# Designing a minibinder against a DUF5675 protein

The surface this binder covers is a patch of strands and adjoining loops, rich in aromatic side chains, with prolines, valines and a few charged groups among them. It belongs to a DUF5675 domain-containing protein from Gammaproteobacteria, and the sequence used may be just one domain of that protein.

Target sequence: MVELERWAYTPVGVFGTLRIGRWSCYTVERPWAGNRPNVSCIPEGVYPLRMRRSGVVTRSTGGEYQEGWEVCDVPGRTFIMLHPANTMDDLEGCIGPGEDIGVVRGKWSVTHSRAAFRELMDQLDERDEWTLDIRPFRVQWP

Starting binder, 71 residues: MFNPFVKIMIKLFKEPHPDLDDKEEIKKQIKAVEKEEKKLKEKKNKSEEDKKILEFLGDFKKELEEYLKKV

Structure prediction before any mutation:
Amino acid sequence: MVELERWAYTPVGVFGTLRIGRWSCYTVERPWAGNRPNVSCIPEGVYPLRMRRSGVVTRSTGGEYQEGWEVCDVPGRTFIMLHPANTMDDLEGCIGPGEDIGVVRGKWSVTHSRAAFRELMDQLDERDEWTLDIRPFRVQWP
Amino acid sequence: MFNPFVKIMIKLFKEPHPDLDDKEEIKKQIKAVEKEEKKLKEKKNKSEEDKKILEFLGDFKKELEEYLKKV
Repeated sequence: MVELERWAYTPVGVFGTLRIGRWSCYTVERPWAGNRPNVSCIPEGVYPLRMRRSGVVTRSTGGEYQEGWEVCDVPGRTFIMLHPANTMDDLEGCIGPGEDIGVVRGKWSVTHSRAAFRELMDQLDERDEWTLDIRPFRVQWP
Repeated sequence: MFNPFVKIMIKLFKEPHPDLDDKEEIKKQIKAVEKEEKKLKEKKNKSEEDKKILEFLGDFKKELEEYLKKV
């Protein structure tokens, strides 16, 4: 089970934490815009993850990877990937992992996204079944 | 590892699905950021973390002001 908890909803990005067991990273997505393709982050829900070949993964990793995890069965959406990205401008509805939160080109961002992506790929064994559970913020703060 | 920006981001923006097409909503967000900026500026003994948060909020306020022009 992969869990994504969204905890900041802003015009310049939706930010969250992605958890896989004891491992975690931060995420950035586009703001919610009614699930419109290429504009909106995807709806909250539970989705299967499937490994696939992806041009955006190839480009965003500088060719280090040619495959990544697709978020499947999203109503009205296709090719939603986990891939390196720093700000919402790098995304069209996909999810960008990062090791930290910072500022890139004057925007709130995730940082060290390729490193976080590499770590994420290491967590998800292709032989296992994985699902992504996207949730709103929980009240408890550690 | 603790990230000092996350707590303030949660404080200000945890409410899901704000109406990003409503100018008054964006103005409300700008005011909330300015309120937090004022608190930090008035703090007697600012840590290095406080200074970083203040800069972080300033960058975000500029982004909100640019966004408001489009609404």

The binder meets the target with its first helix, its third helix and the loops at either end of the first. Each design edits the parent sequence, meaning the best one so far, and is compared with it. All structures and outcomes here come from computation, not from experiments.

## The N-terminus and the first helix

The first design makes N3->S and E63->T. In the binder's opening loop, N3 lies against target Y26 and I101 and hydrogen bonds to D100 and the I101 backbone. E63, in the third helix, touches target V12 and K107. Predicted affinity is lower. S3 only grazes Y26, and T63 keeps V12 but loses K107, so either shorter side chain may fall short of its partners.

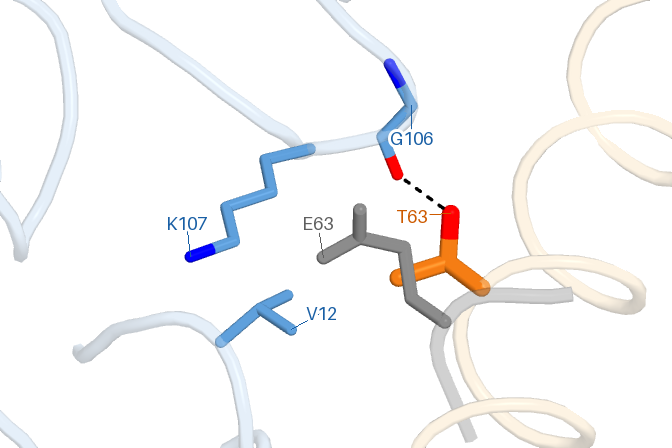
E63->T beside target V12, G106 and K107, with the old side chain gray, the new one orange and target residues blue. Each close-up shows one of several predicted models, with close polar atoms joined by dashes; the text counts only contacts that most of the models share.

Next come F5->Y and M9->I in the first helix. F5 rests on target I101 and G102, while M9 reaches among W7, A8, F15, I101 and W108. Computed binding goes down sharply. I9 retains only W7 and W108, and Y5 hardly reaches I101. Branched isoleucine may be unable to follow methionine's long, flexible path, though the two edits are not separated here.

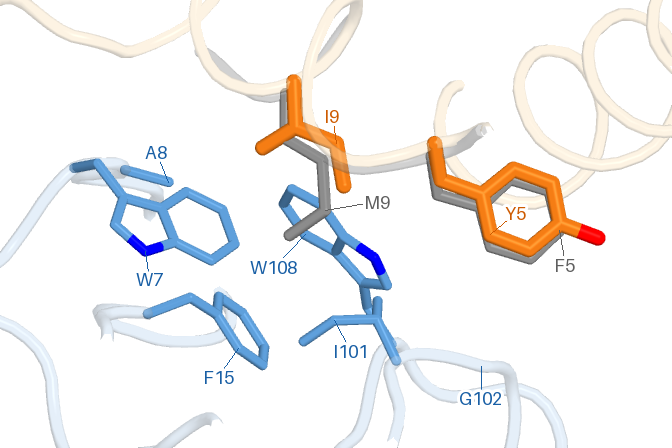
M9->I and F5->Y with target W7, A8, F15, I101, G102 and W108.

N3->L replaces the asparagine bonded to target D100 and I101, and D59->L replaces a third-helix aspartate that skims V103 and G106. Predicted binding is essentially unchanged, so the parent sequence stays. L3 has no lasting contact and binder M9 loses several partners, but L59 settles on target V103. The gains and losses may cancel.

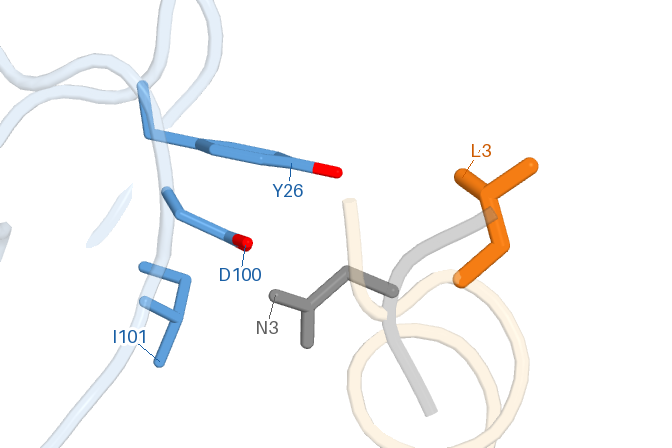
N3->L near target Y26, D100 and I101.

Another design combines M1->V, V6->L and F13->L. M1 brushes target Y26, and V6 sits on W7 and Y26. F13 lies against target A8, T10 and W108, with a backbone hydrogen bond to Y9. This is expected to be a far weaker binder, and the model cannot place it reliably. Losing the F13 ring or crowding position 6 could be responsible, but there are no contacts to check.

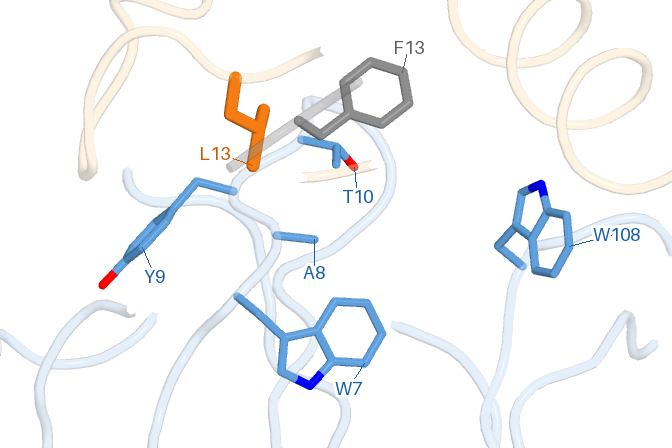
F13->L among target W7, A8, Y9, T10 and W108.

## The loop after the first helix, and the flanking contacts

K14->S shortens a loop lysine that touches target F137, and E63->N changes the glutamate beside V12 and K107. Predicted binding improves, and this becomes the parent sequence. S14 still touches F137, while N63 keeps V12 and hydrogen bonds to the target's G106 backbone. Binder F56 and D59 also gain packing on target G102 and V103, respectively. The amide may help seat the third helix, though the serine could contribute too.

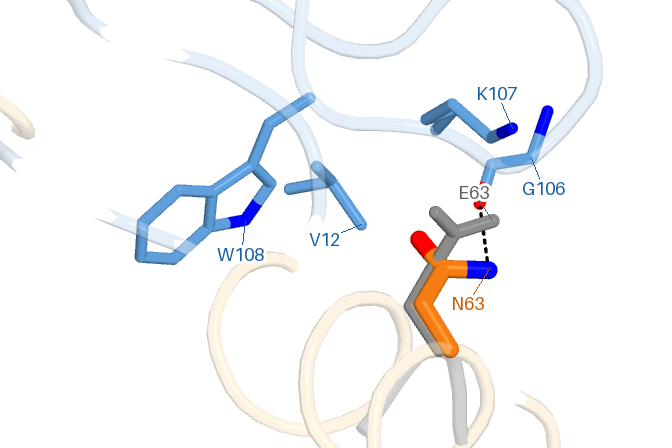
E63->N with target V12, G106, K107 and W108.

The following design carries P16->F, H17->F and N63->H. In the loop, P16 rests on target Y9, and H17 touches W32 and hydrogen bonds to E44. N63 has its bond to target G106. Predicted affinity is much lower, with no trustworthy model of the complex. Phenylalanine offers neither proline's backbone constraint nor histidine's hydrogen bonding, but any of the three edits could be at fault.

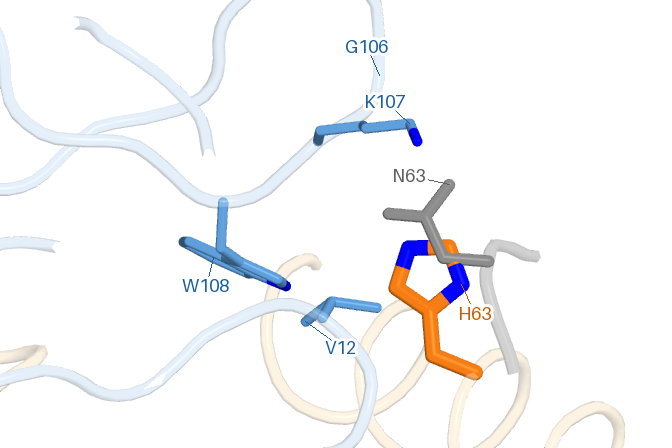
N63->H beside target V12, G106, K107 and W108.

N3->G removes the side chain bonded to target D100 and I101, and P16->M replaces the proline on Y9. Computed binding drops steeply, and the binder's position is uncertain. Both edits give a loop more freedom, which could make its bound shape harder to hold.

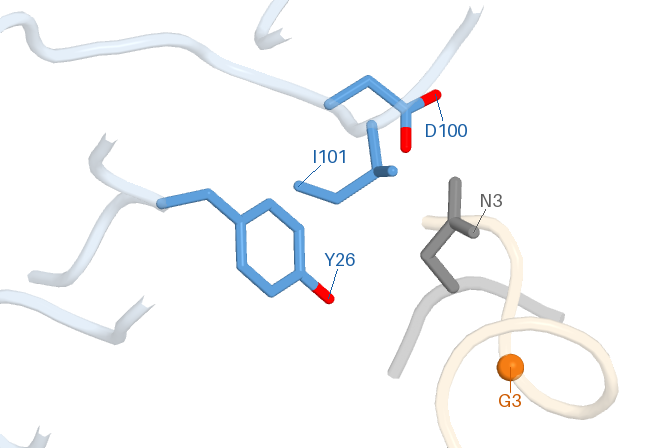
N3->G near target Y26, D100 and I101, with the variant overlaid on the parent's pose.

M1->D, F5->W and E15->W come together. In this parent, M1 touches target S24, F5 covers I101 and G102, and the loop's E15 grazes Y9. Predicted binding is greatly reduced, and no dependable placement emerges. Tryptophan may be too bulky at position 5, although the other edits cloud that reading.

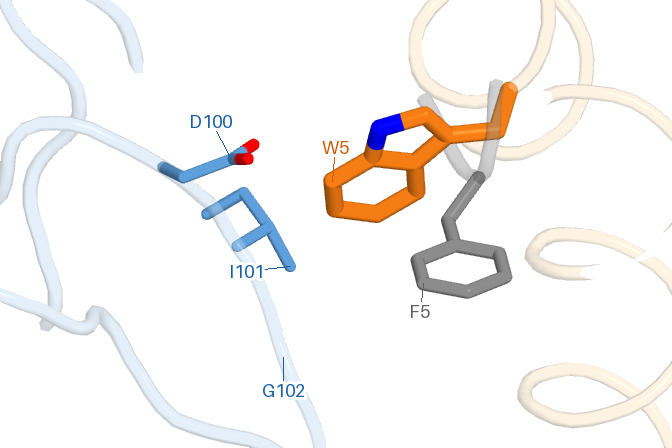
F5->W next to target D100, I101 and G102.

F5->A trims the ring lying on target I101 and G102, while P16->F exchanges the proline on Y9. The result is expected to be a much weaker binder. A5 makes no stable contact and F16 scarcely meets Y9. Binder L20 also leaves target P31, and F56 loses its backbone bond to W108, suggesting that the wider interface shifts.

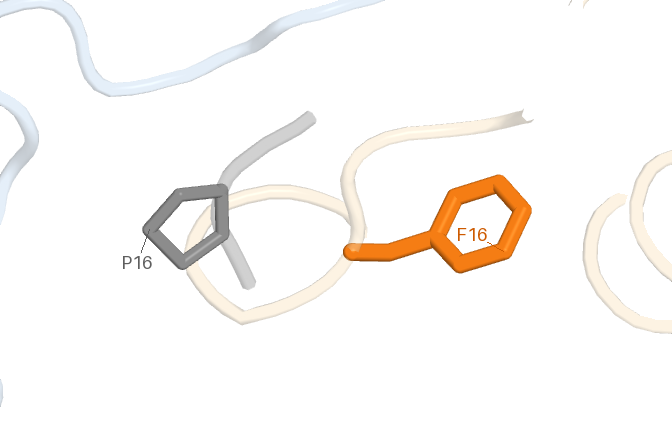
P16->F with the old binder overlaid on the new pose, and no target residue near enough to draw.

With N3->M and P16->V, the residues edited are again the asparagine at target D100 and the proline at Y9. Predicted affinity falls a long way. M3 finds no steady partner, and the first helix loses contacts with target I101, Y26 and F15. V16 still packs on Y9. Every design lacking P16 fares badly, so proline may matter for shaping the loop, although it is never edited alone.

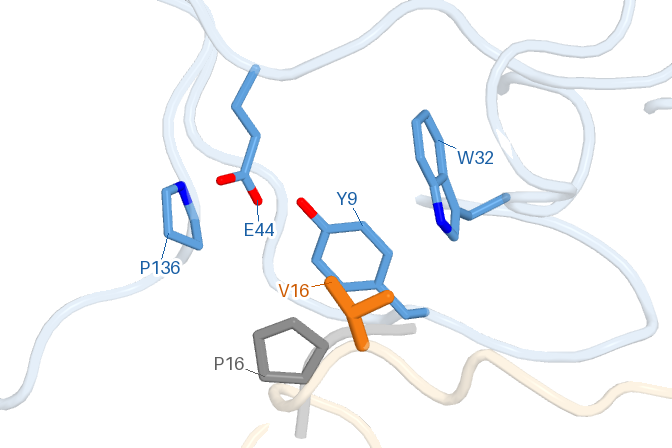
P16->V with target Y9, W32, E44 and P136.

## Around target D100, W108 and E44

N3->H changes the residue bonded to target D100 and I101. Alongside it, F60->G removes a third-helix ring that lies on target T10, V12 and W108. Computed binding goes up, and both edits pass into the parent sequence. H3 keeps a hydrogen bond to D100, G60 only skims W108, and binder Q29 now touches target P11. The contacts do not explain the gain, since more packing is lost than added.

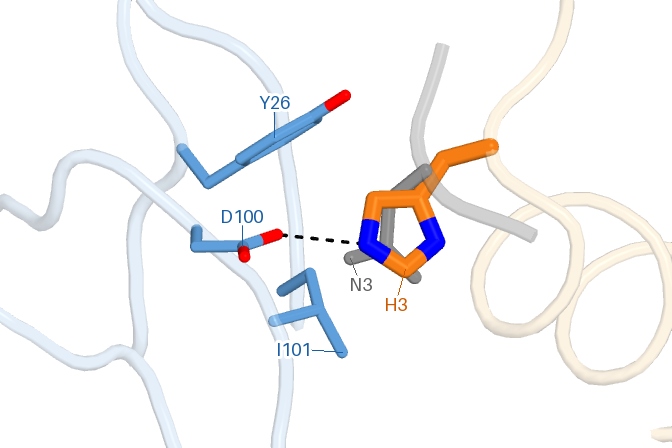
N3->H beside target Y26, D100 and I101.

S14->L and H17->D alter the loop, where S14 touches target F137 and H17 meets W32 and bonds to E44. Predicted binding is much reduced, and the complex cannot be modelled with confidence. Aspartate would put a negative charge near E44, a plausible source of repulsion, but the leucine may also hurt.

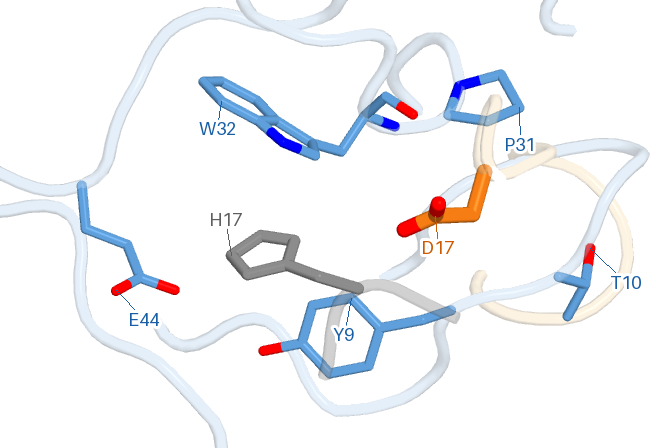
H17->D near target Y9, T10, P31, W32 and E44, with the variant overlaid on the parent's pose.

F5->Y, H17->Y and D59->V span the interface. F5 sits on target I101 and G102, H17 on W32 and E44, and D59 on V103. Predicted affinity is higher, making this the new parent sequence. Y17 hydrogen bonds to target R6 and E44 and packs against Y9, W32 and E44, likely because tyrosine pairs a broad ring with a polar tip. V59 adds a nonpolar surface against target V103, K107 and W108.

No single edit can take the credit. Still, Y5 keeps the phenylalanine's contacts here, which points to M9->I as the likelier problem in the earlier pairing.

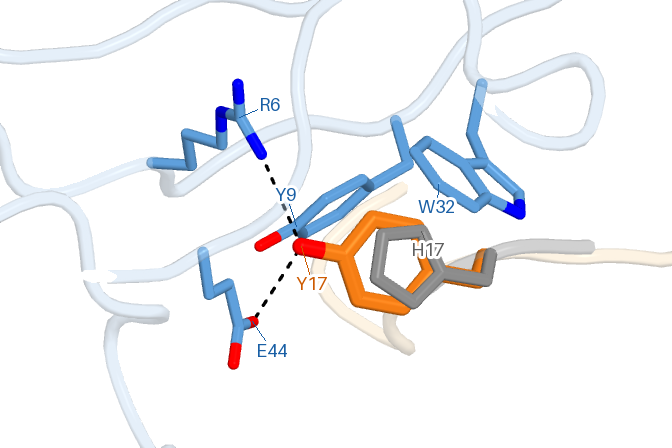
H17->Y among target R6, Y9, W32 and E44.

## The third helix and the target's P11 loop

The next edits are S14->L, G60->S and L64->E. S14 now only brushes target W7, Y9 and V139, G60 skims W108, and L64 rests on P11. Computed binding goes down substantially. Yet L14 packs on W7, F137 and V139, S60 on W108, and E64 on P11. Elsewhere, binder H3, F56 and N63 lose target Y26, G102 and K107, respectively. Added bulk may displace the binder, or glutamate may suit the nonpolar proline poorly.

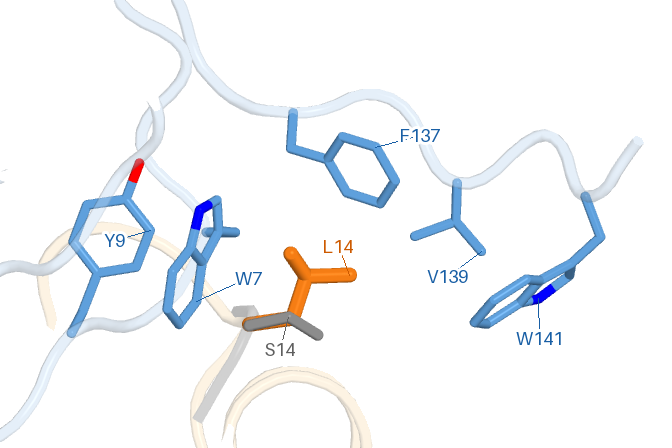
S14->L with target W7, Y9, F137, V139 and W141.

N63->Q lengthens a side chain that now touches target V12 and K107 and bonds to the G106 and W108 backbones. E65->K reverses a charge in the same helix that has no regular target partner. Predicted binding stays about level, and the parent sequence is kept. Q63 preserves those contacts except the G106 bond, and K65 remains out of contact, so either amide seems to serve at 63.

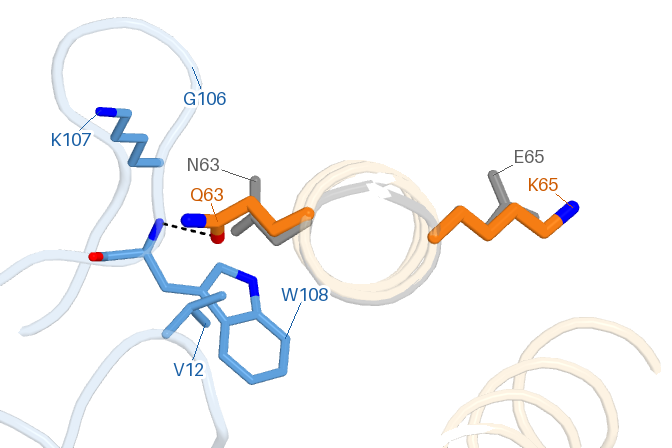
N63->Q and E65->K, with target V12, G106, K107 and W108.

L20->I changes a loop leucine lying on target P11 and P31, and comes with E65->K at the same noncontacting position. Predicted affinity hardly moves, and neither edit is kept. I20 covers both prolines, as a similarly sized nonpolar residue might. New contacts from binder V6 to target I101 and from Q29 to the target's Y9 backbone bring no clear benefit.

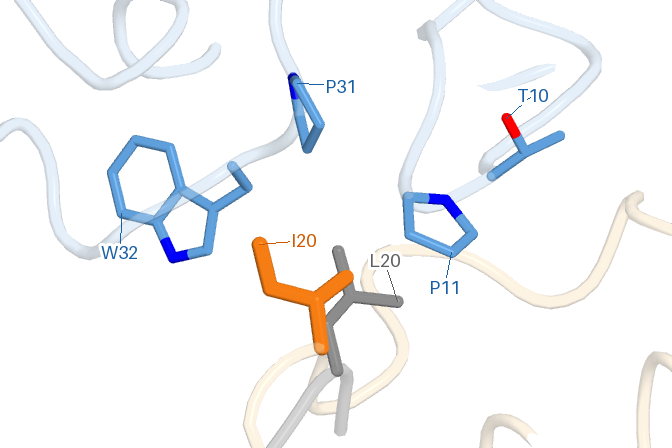
L20->I beside target T10, P11, P31 and W32.

L20->I, again replacing the leucine on target P11 and P31, is also paired with E66->D, at a third-helix position without steady target contact. Computed binding is much the same, and the parent sequence stands. I20 holds both prolines and D66 finds no partner, consistent with two conservative edits.

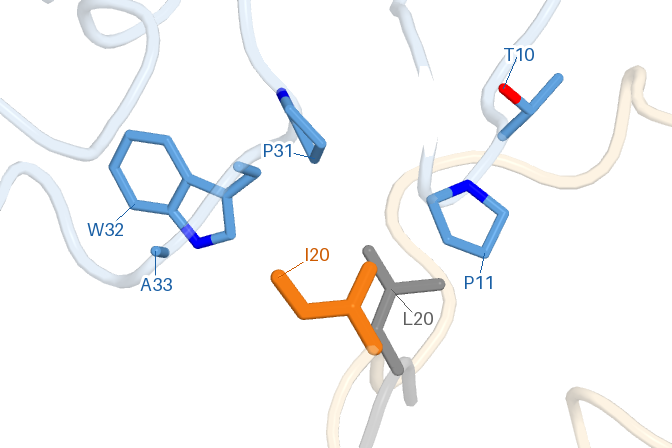
L20->I with target T10, P11, P31, W32 and A33.

## What this surface asks of a binder

The best design carries N3->H, F5->Y, K14->S, H17->Y, D59->V, F60->G and E63->N. Its interface is modelled with confidence, and it is expected to be a far stronger binder than the start.

Its sequence: MFHPYVKIMIKLFSEPYPDLDDKEEIKKQIKAVEKEEKKLKEKKNKSEEDKKILEFLGVGKKNLEEYLKKV

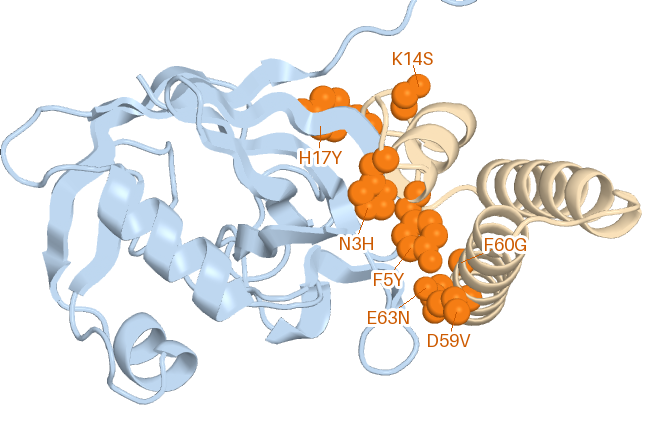
The whole final complex, with the target pale blue, the binder pale orange and side chains that differ from the start as orange spheres.

The predictions favor a nonpolar core of binder V6, M9, I10, F13 and F56 over the target surface around W7 and W108. I10 and F56 are never edited, so their case rests on contacts alone. Beside that core, the favored design has an aromatic ring at 5 over target I101 and G102, valine at 59 on V103, and nonpolar residues over P11, with leucine or isoleucine equally acceptable at 20.

At the edges, the predictions favor polar groups with partners: histidine at 3 for target D100, tyrosine at 17 for R6 and E44, and asparagine or glutamine at 63 for the backbone near W108. They also favor proline at 16, serine at 14 and, in this setting, glycine at 60.

Most edits come in groups, so the cautions are provisional. The predictions argue against replacing P16, putting leucine at 13 or 14, isoleucine at 9, or alanine or tryptophan at 5, and bringing an acidic side chain up to target E44 or P11.